A lysine on a long helix of this target, an OmpH family outer membrane protein from Bacteroidales incertae sedis, offered a binder several kinds of contact at once: a charged tip, a hydrocarbon stem and a backbone open to hydrogen bonding. The starting design, an 84-residue minibinder, laid its second helix past this lysine, with a loop and its first helix alongside. All structures and effects on binding described here were computed, and none was measured.

Target sequence: MKKIVLFALLLLPAGAFAQEKIAYFNSAEIISTMPEYIQMQDSIQKTITAIKAEIATMEDEYSKKYEAFMKEGETLIESIKIRRMQELRDLEQRAATYNESSQQQLQELSRALQAPIYQKINDAIKAVGAENNFTYILDGTTLSYVGPNATDATPLVKTKLGLK

Starting binder sequence: EDFDEEEEEFVEEAEEILEDFLDNHDGGGIGPEIYDDMIELMLQVLFFMVKMERNRRLREEIEREERRERRRRRRRRRRRRRRR

Predicted structure:
């Protein structure tokens, strides 16, 4: 009886030594190859470029009006001087409003374009985990160390997303 | 360049806005090139805001001095009329 029990314990392989099925994936590699990510970067870059150009235009207009006012202000009739000061205040307010609204535009654009990308990646990871019986799939880019025995799920996630 | 206390407060407020914007945009999530371009844009905005604020304060100081001079002239004219 004792010898049979000892032999039966040696015949309890994976179940007796319960090992988690742990995989990792390279999130940077996945996202960088996604067409949606590339399109997002292009859209954000174009928006930044357009805002920079508009800010530069507003700054040029402001500087010219300010310098003209400071050079000519003492010689202007009072009613004209008042009008020129109002033009400067209006331009200052317009610039402040545009700066705020353009920051909001960038934040909203970035959020709207990023959200579906991460949802698509998360759904693919969950599907890969369920199909391959992984207990955990870790983001390799956040790990301090990945050893040679670690299971790389990156190809499985790429296949799920239709990437090469 | 020397800032007065009011200008320093304005710059500090603008820097807080920049820090909040950068915290909401993860450099790893949008890529380092786009993150650098966002930093450049925010710096462009900051310098423009500071320039406008300095110019506005200078205009207001000039206007205050002109008002003081007009009041001094009115007071001197009233003194002259009473002596006649």
């Amino acid at each position: 009886m004792k010898k049979i029990v000892l032999f039966a314990l040696l015949l309890l392989p994976a179940g007796a030594f319960a090992q988690e099925k742990i995989a990792y994936f390279n999130s940077a590699e996945i996202i960088s190859t996604m067409p949606e990510y590339i399109q997002m970067q292009d859209s954000i870059q174009k928006t930044i470029t357009a805002i920079k150009a508009e800010i530069a235009t507003m700054e040029d207009e402001y500087s010219k009006k300010y310098e003209a006012f400071m050079k000519e202000g003492e010689t202007l009739i009072e009613s004209i001087k008042i009008r020129r000061m109002q033009e400067l205040r209006d331009l200052e307010q317009r610039a402040a409003t545009y700066n705020e609204s353009s920051q909001q535009q960038l934040q909203e654009l970035s959020r709207a374009l990023q959200a579906p990308i991460y949802q698509k990646i998360n759904d693919a990871i969950k599907a890969v985990g369920a199909e391959n019986n992984f207990t955990y799939i870790l983001d390799g880019t956040t790990l301090s160390y990945v050893g040679p025995n670690a299971t790389d799920a990156t190809p499985l996630v790429k296949t799920k997303l239709g990437l090469k | 360049e020397d800032f007065d206390e009011e200008e320093e407060e304005f710059v500090e407020e603008a820097e807080e806005i920049l820090e909040d914007f950068l915290d909401n945009h993860d450099g790893g999530g949008i890529g380092p090139e786009i993150y650098d371009d966002m930093i450049e844009l925010m710096l462009q905005v900051l310098f423009f805001m500071v320039k406008m604020e300095r110019n506005r304060r200078l205009r207001e100081e000039i206007e205050r001095e002109e008002r003081r001079e007009r009041r001094r002239r009115r007071r001197r004219r009233r003194r002259r009329r009473r002596r006649r």

The first mutant combined G31P, in the binder's loop, with L58F, in its second helix. The glycine had grazed the target's Y37 and Q41, and the leucine its Y66 and M70. Binding was predicted to be about unchanged. Proline settled against target Y37, M40, Q41 and I44, and phenylalanine against M70, but the loop traded one backbone hydrogen bond for another. The extra packing brought no clear benefit, and the starting design was retained.

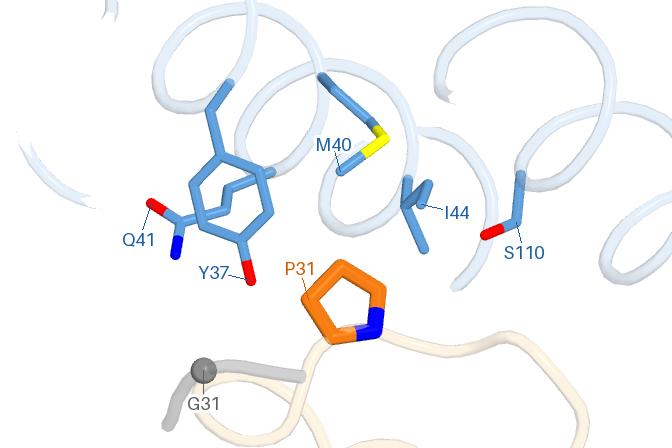
G31P by target Y37, M40, Q41 and I44, with the old binder laid onto the new pose, the old side chain gray, the new one orange and target residues blue. The close-ups each come from a single predicted structure, whose polar contacts are dashed; the text counts only contacts that most of the models share.

Next came A14L and R56S. The alanine had no steady target contact, and the arginine only brushed target E92. By the score, this mutant was level with the start. Leucine stayed clear of the target and serine remained marginal to E92, suggesting that neither position contributed much.

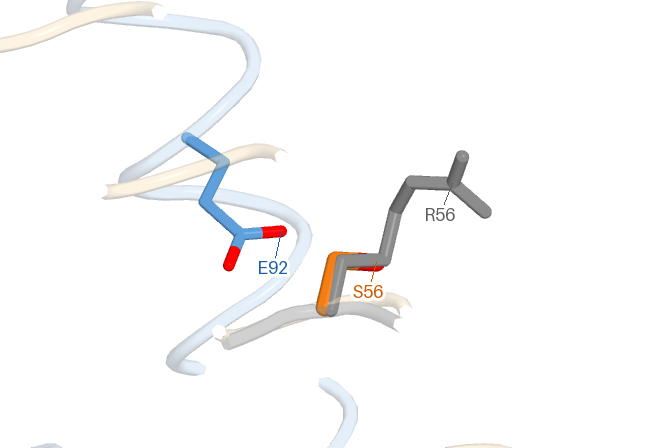
R56S beside target E92.

N55D, E63D and E66A altered the later turns of the second helix, where the asparagine had hydrogen-bonded to target Y62 and packed on Y66, and the glutamates had met target M85 and K81, respectively. Similar binding was expected. D55 preserved the hydrogen bond and lay against both tyrosines, while D63 and A66 lost their partners. The salt bridge to K81 appeared dispensable, perhaps because exposed charges are already well satisfied by water.

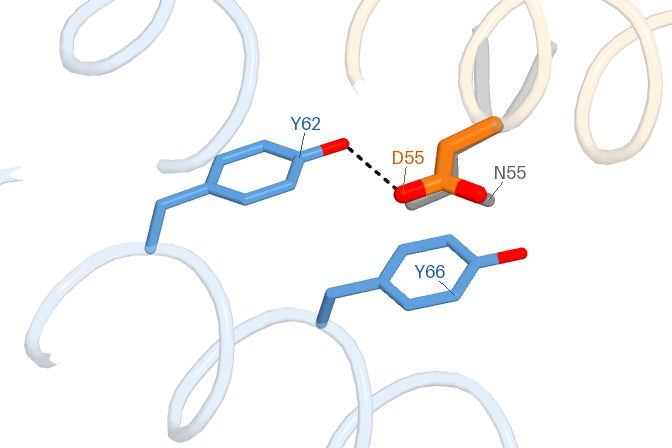
N55D with target Y62 and Y66.

Another mutant carried E9R, I34L and Q44M. The glutamate had no steady partner, the isoleucine rested on target Q41 and I44, and the glutamine touched target I55 while hydrogen-bonding to the backbone of K52, the lysine described above. The score hardly moved. R9 remained unengaged, L34 additionally reached target Q45, and M44 packed on target K52 and I55. The first helix also changed partners, and the gains and losses may have cancelled.

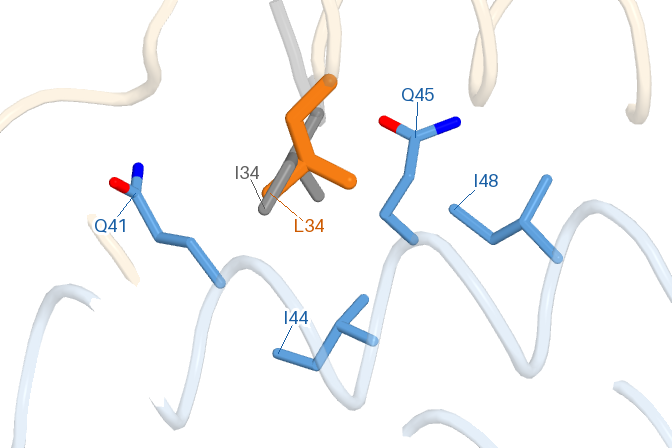
I34L among target Q41, I44, Q45 and I48.

Q44M was then paired with D20E, which replaced an aspartate lacking steady target contact. The pair was predicted neither to strengthen nor to weaken binding appreciably. E20 found no partner, and methionine again gave up the backbone hydrogen bond to lie along the stem of target K52, apparently a fair exchange.

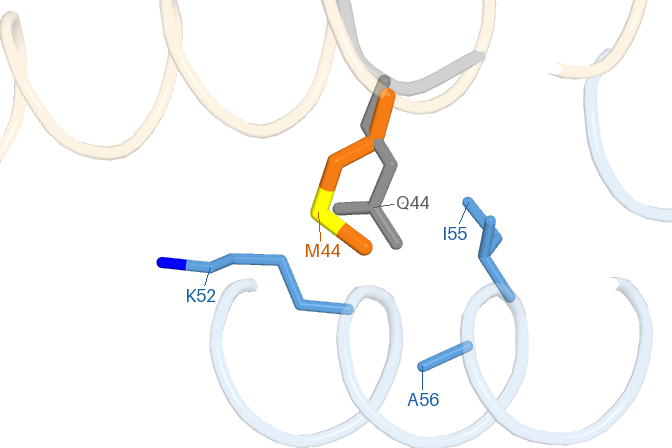
Q44M near target K52, I55 and A56.

L41Q, F48L and N55S fell along the middle of the second helix. The leucine had packed on target I48, I51 and K52, the phenylalanine on M58, E59, Y62 and A95, and the asparagine on Y66, with its hydrogen bond to Y62. This mutant was expected to be a far weaker binder and was discarded. No reliable bound arrangement emerged. Making one nonpolar anchor polar while shrinking another probably undermined the interface, although the three effects could not be separated.

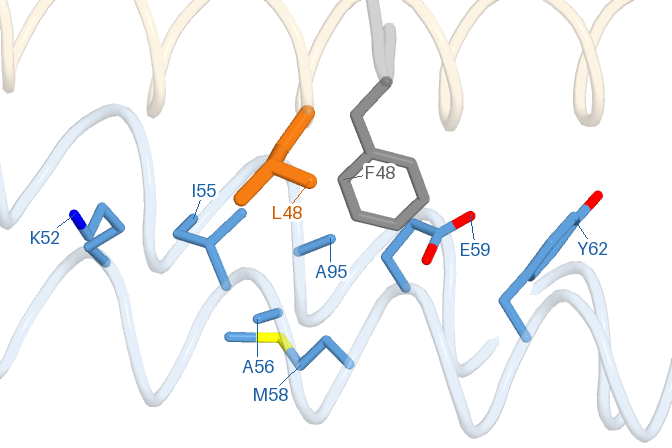
F48L with target K52, I55, M58, E59, Y62 and A95.

A further mutant joined Q44M, at the glutamine bonded to target K52, with R75G, at an arginine without steady contact in the binder's tail. It tied with the starting design by the score. Methionine packed on target K52 and I55 as before, and glycine engaged nothing. Position 44 seemed to accept either long side chain.

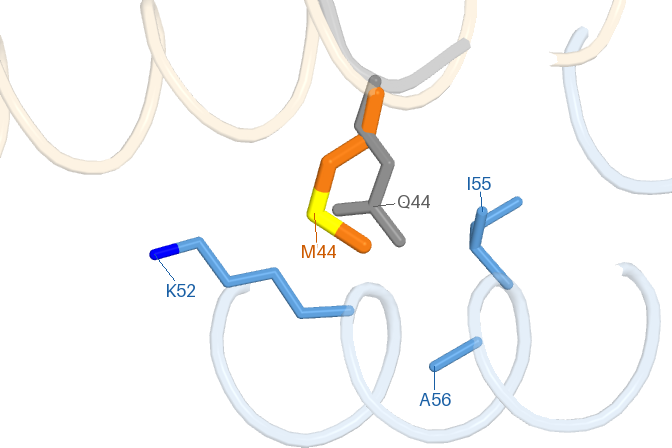
Q44M beside target K52, I55 and A56.

L41S and M42F changed neighbouring residues, the leucine seated on target I48, I51 and K52 and the methionine on Q103. Together they were predicted to weaken binding, and neither was kept. Phenylalanine still met Q103, but serine touched only K52. Leaving the two target isoleucines without their nonpolar partner was the likelier cause.

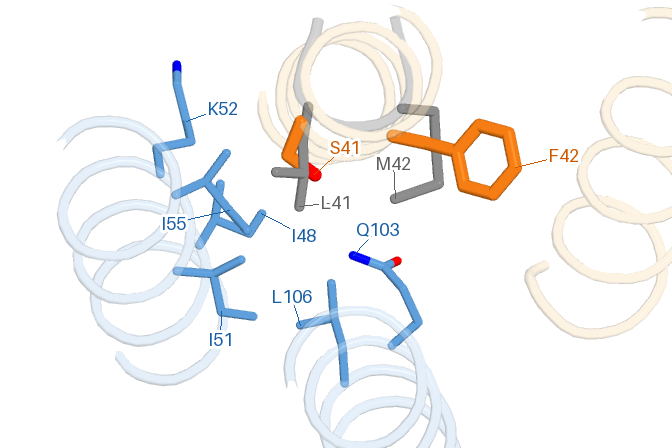
L41S and M42F with target I48, I51, K52 and Q103.

M38I, at a methionine packed on target I48, was tested with R75G in the unengaged tail. The expected binding matched that of the start. Isoleucine took over the contact with I48, so either nonpolar side chain appeared adequate there.

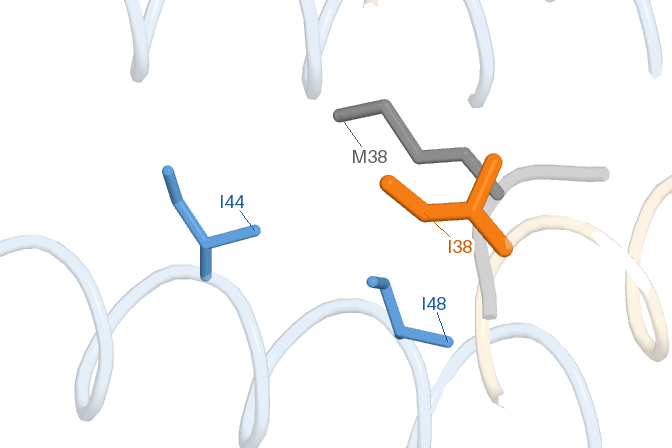
M38I near target I44 and I48.

H25F, L41P and I62V replaced a histidine touching target Q107, the leucine on target I48, I51 and K52, and an isoleucine on target M70. The mutant was far inferior by the score and was dropped. Its placement on the target was too uncertain to read. Proline lacks the backbone NH that a helix needs, making L41P the most plausible culprit, though it was not tested alone.

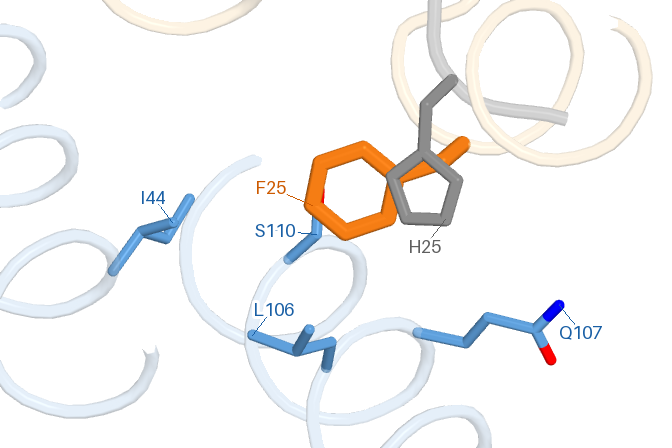
H25F with target I44, L106, Q107 and S110.

G31Q, L41I and N55W followed, altering the loop glycine near target Y37 and Q41, the same leucine, and the asparagine at target Y62 and Y66. They were predicted to weaken binding greatly, so the starting design remained the best design so far. Again there was no dependable model of the complex. Isoleucine is as nonpolar as leucine but branches nearer the backbone and may have fitted poorly. Crowding by tryptophan or lost loop flexibility could equally have been responsible.

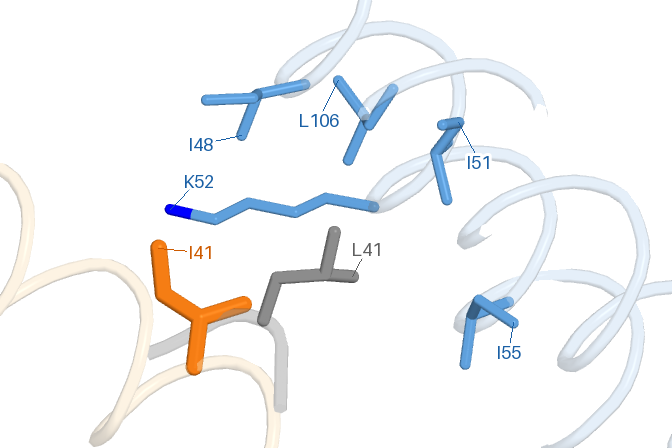
L41I, laid onto the earlier design's pose, with target I48, I51, K52, I55 and L106.

I17F and I34L were then combined. The first isoleucine, on the first helix, had scarcely reached target Q103, while the second lay on target Q41 and I44. The result was expected to be a stronger binder and became the best design so far. F17 spread across target Q103, L106 and Q107, and L34 added Q45. Nearby, binder F21 met target I44, and binder N24 and H25 hydrogen-bonded to Q114 and S110, respectively. Since I34L had appeared in a neutral mutant, the larger aromatic side chain was the likelier contributor, though it was never isolated.

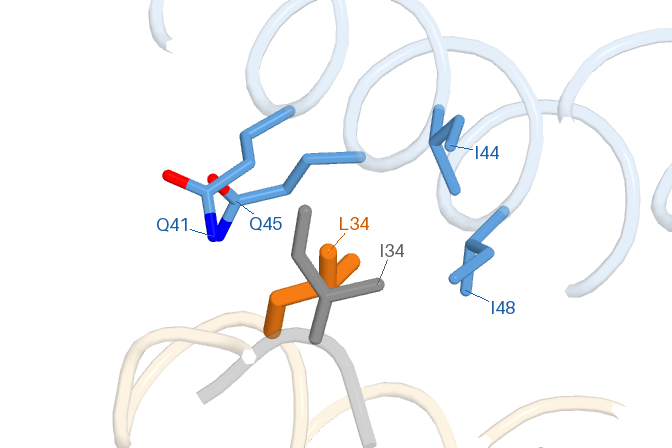
I34L against target Q41, I44, Q45 and I48.

On this new background, F17H, Q44V and R59F replaced the newly placed phenylalanine, the glutamine at target K52 and I55, and an arginine that packed on target Y66 and F69 and paired with E92. The mutant was inferior by the score and was set aside. H17 held no steady contact, V44 kept only I55, and F59 lay on target F69 and M85 without the salt bridge. Any of these losses, or the accompanying loss of first-helix hydrogen bonds, could have mattered.

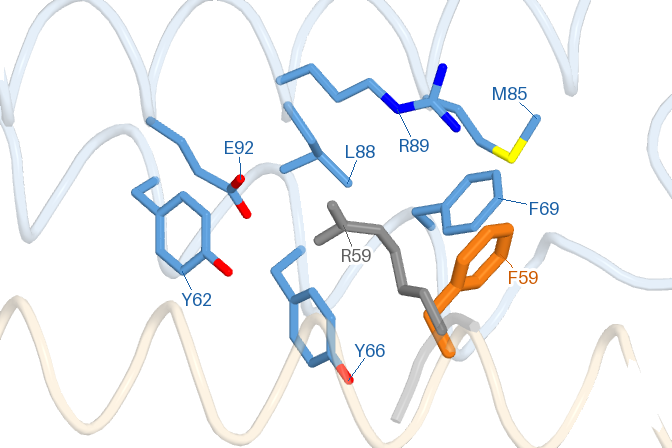
R59F with target Y66, F69, M85, L88 and E92.

D20E, R56S and R73G involved residues that had grazed target Q107, grazed E92 and made no steady contact, respectively. Predicted binding stayed close to that of the best design so far, which was retained. S56 and G73 remained peripheral, while E20 packed on Q107 and formed a salt bridge with target R111. That added ion pair seemed to be worth little.

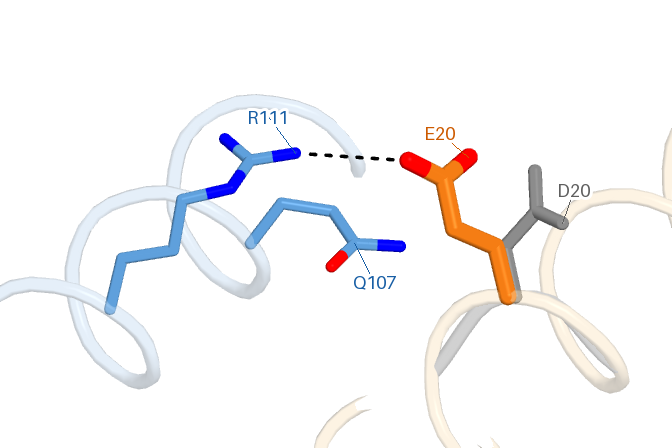
D20E with target Q107 and R111.

F21N and D37Y removed a phenylalanine packed on target I44 and L106 and an aspartate that hydrogen-bonded to target Q45 and paired with K52. A weaker binder was expected from this combination, which went no further. N21 had no steady partner, and binder F17 lost its contacts too. The tyrosine kept the hydrogen bond and packed on target Q45 and I48, but had no charge to offer K52. Loss of first-helix packing, of the salt bridge, or of both probably explained the decline.

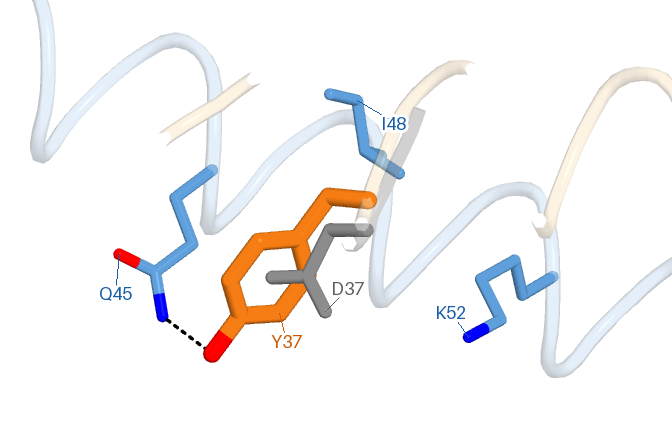
D37Y with target Q45, I48 and K52.

G28M, D37E and M38I changed a glycine at the end of the first helix that skimmed target A28, I31, S32 and Y37, the aspartate at target Q45 and K52, and the methionine on target I48. They were predicted to strengthen binding and were carried forward. Binder M28 nestled among target I31, Y37, M40, Q114, I117 and Y118, with a backbone hydrogen bond to Y118. E37 preserved the salt bridge and packed on Q45 and I48, and I38 stayed on I48. Filling a largely nonpolar pocket was the most plausible gain, even as binder F17 and F21 lost some packing, but G28M was not tested separately.

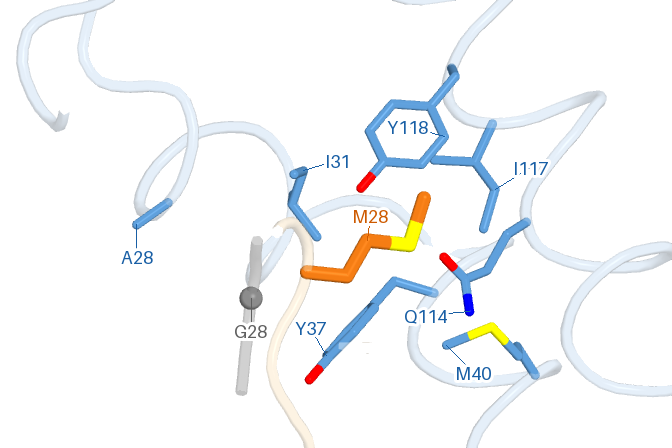
G28M among target I31, Y37, M40, Q114, I117 and Y118.

This mutant was the best overall. Carrying I17F, G28M, I34L, D37E and M38I, it was far superior to the start by the score, with a confidently modelled interface.

Final binder sequence: EDFDEEEEEFVEEAEEFLEDFLDNHDGMGIGPELYDEIIELMLQVLFFMVKMERNRRLREEIEREERRERRRRRRRRRRRRRRR

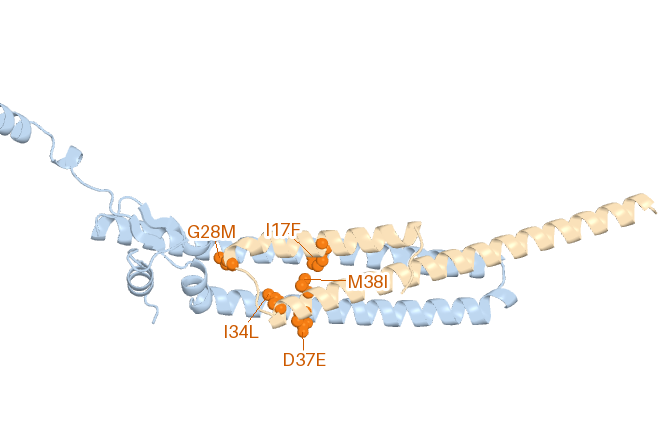
The final complex, with the target pale blue, the binder pale orange and side chains that differ from the start as orange spheres.

For this target, the predictions favored a line of nonpolar anchors: methionine at binder position 28 in the pocket by target Y37 and Y118, aliphatic residues at 34 and 38, leucine at 41 on target I48 and I51, and phenylalanine at 48 by target M58 and Y62. They also favored phenylalanines at 17 and 21, facing target Q103 and Q107. Among the polar positions, they supported an acid at 37 for target K52, a long side chain at 44, asparagine or aspartate at 55 for target Y62, and arginine at 59 for target E92, while peripheral salt bridges counted for little.

Because substitutions came in groups, these preferences remained inferences. The predictions argued against polar replacements for the aromatic anchors, against proline within the binding helix, and above all against disturbing binder L41, since every mutant that replaced it was expected to bind more weakly.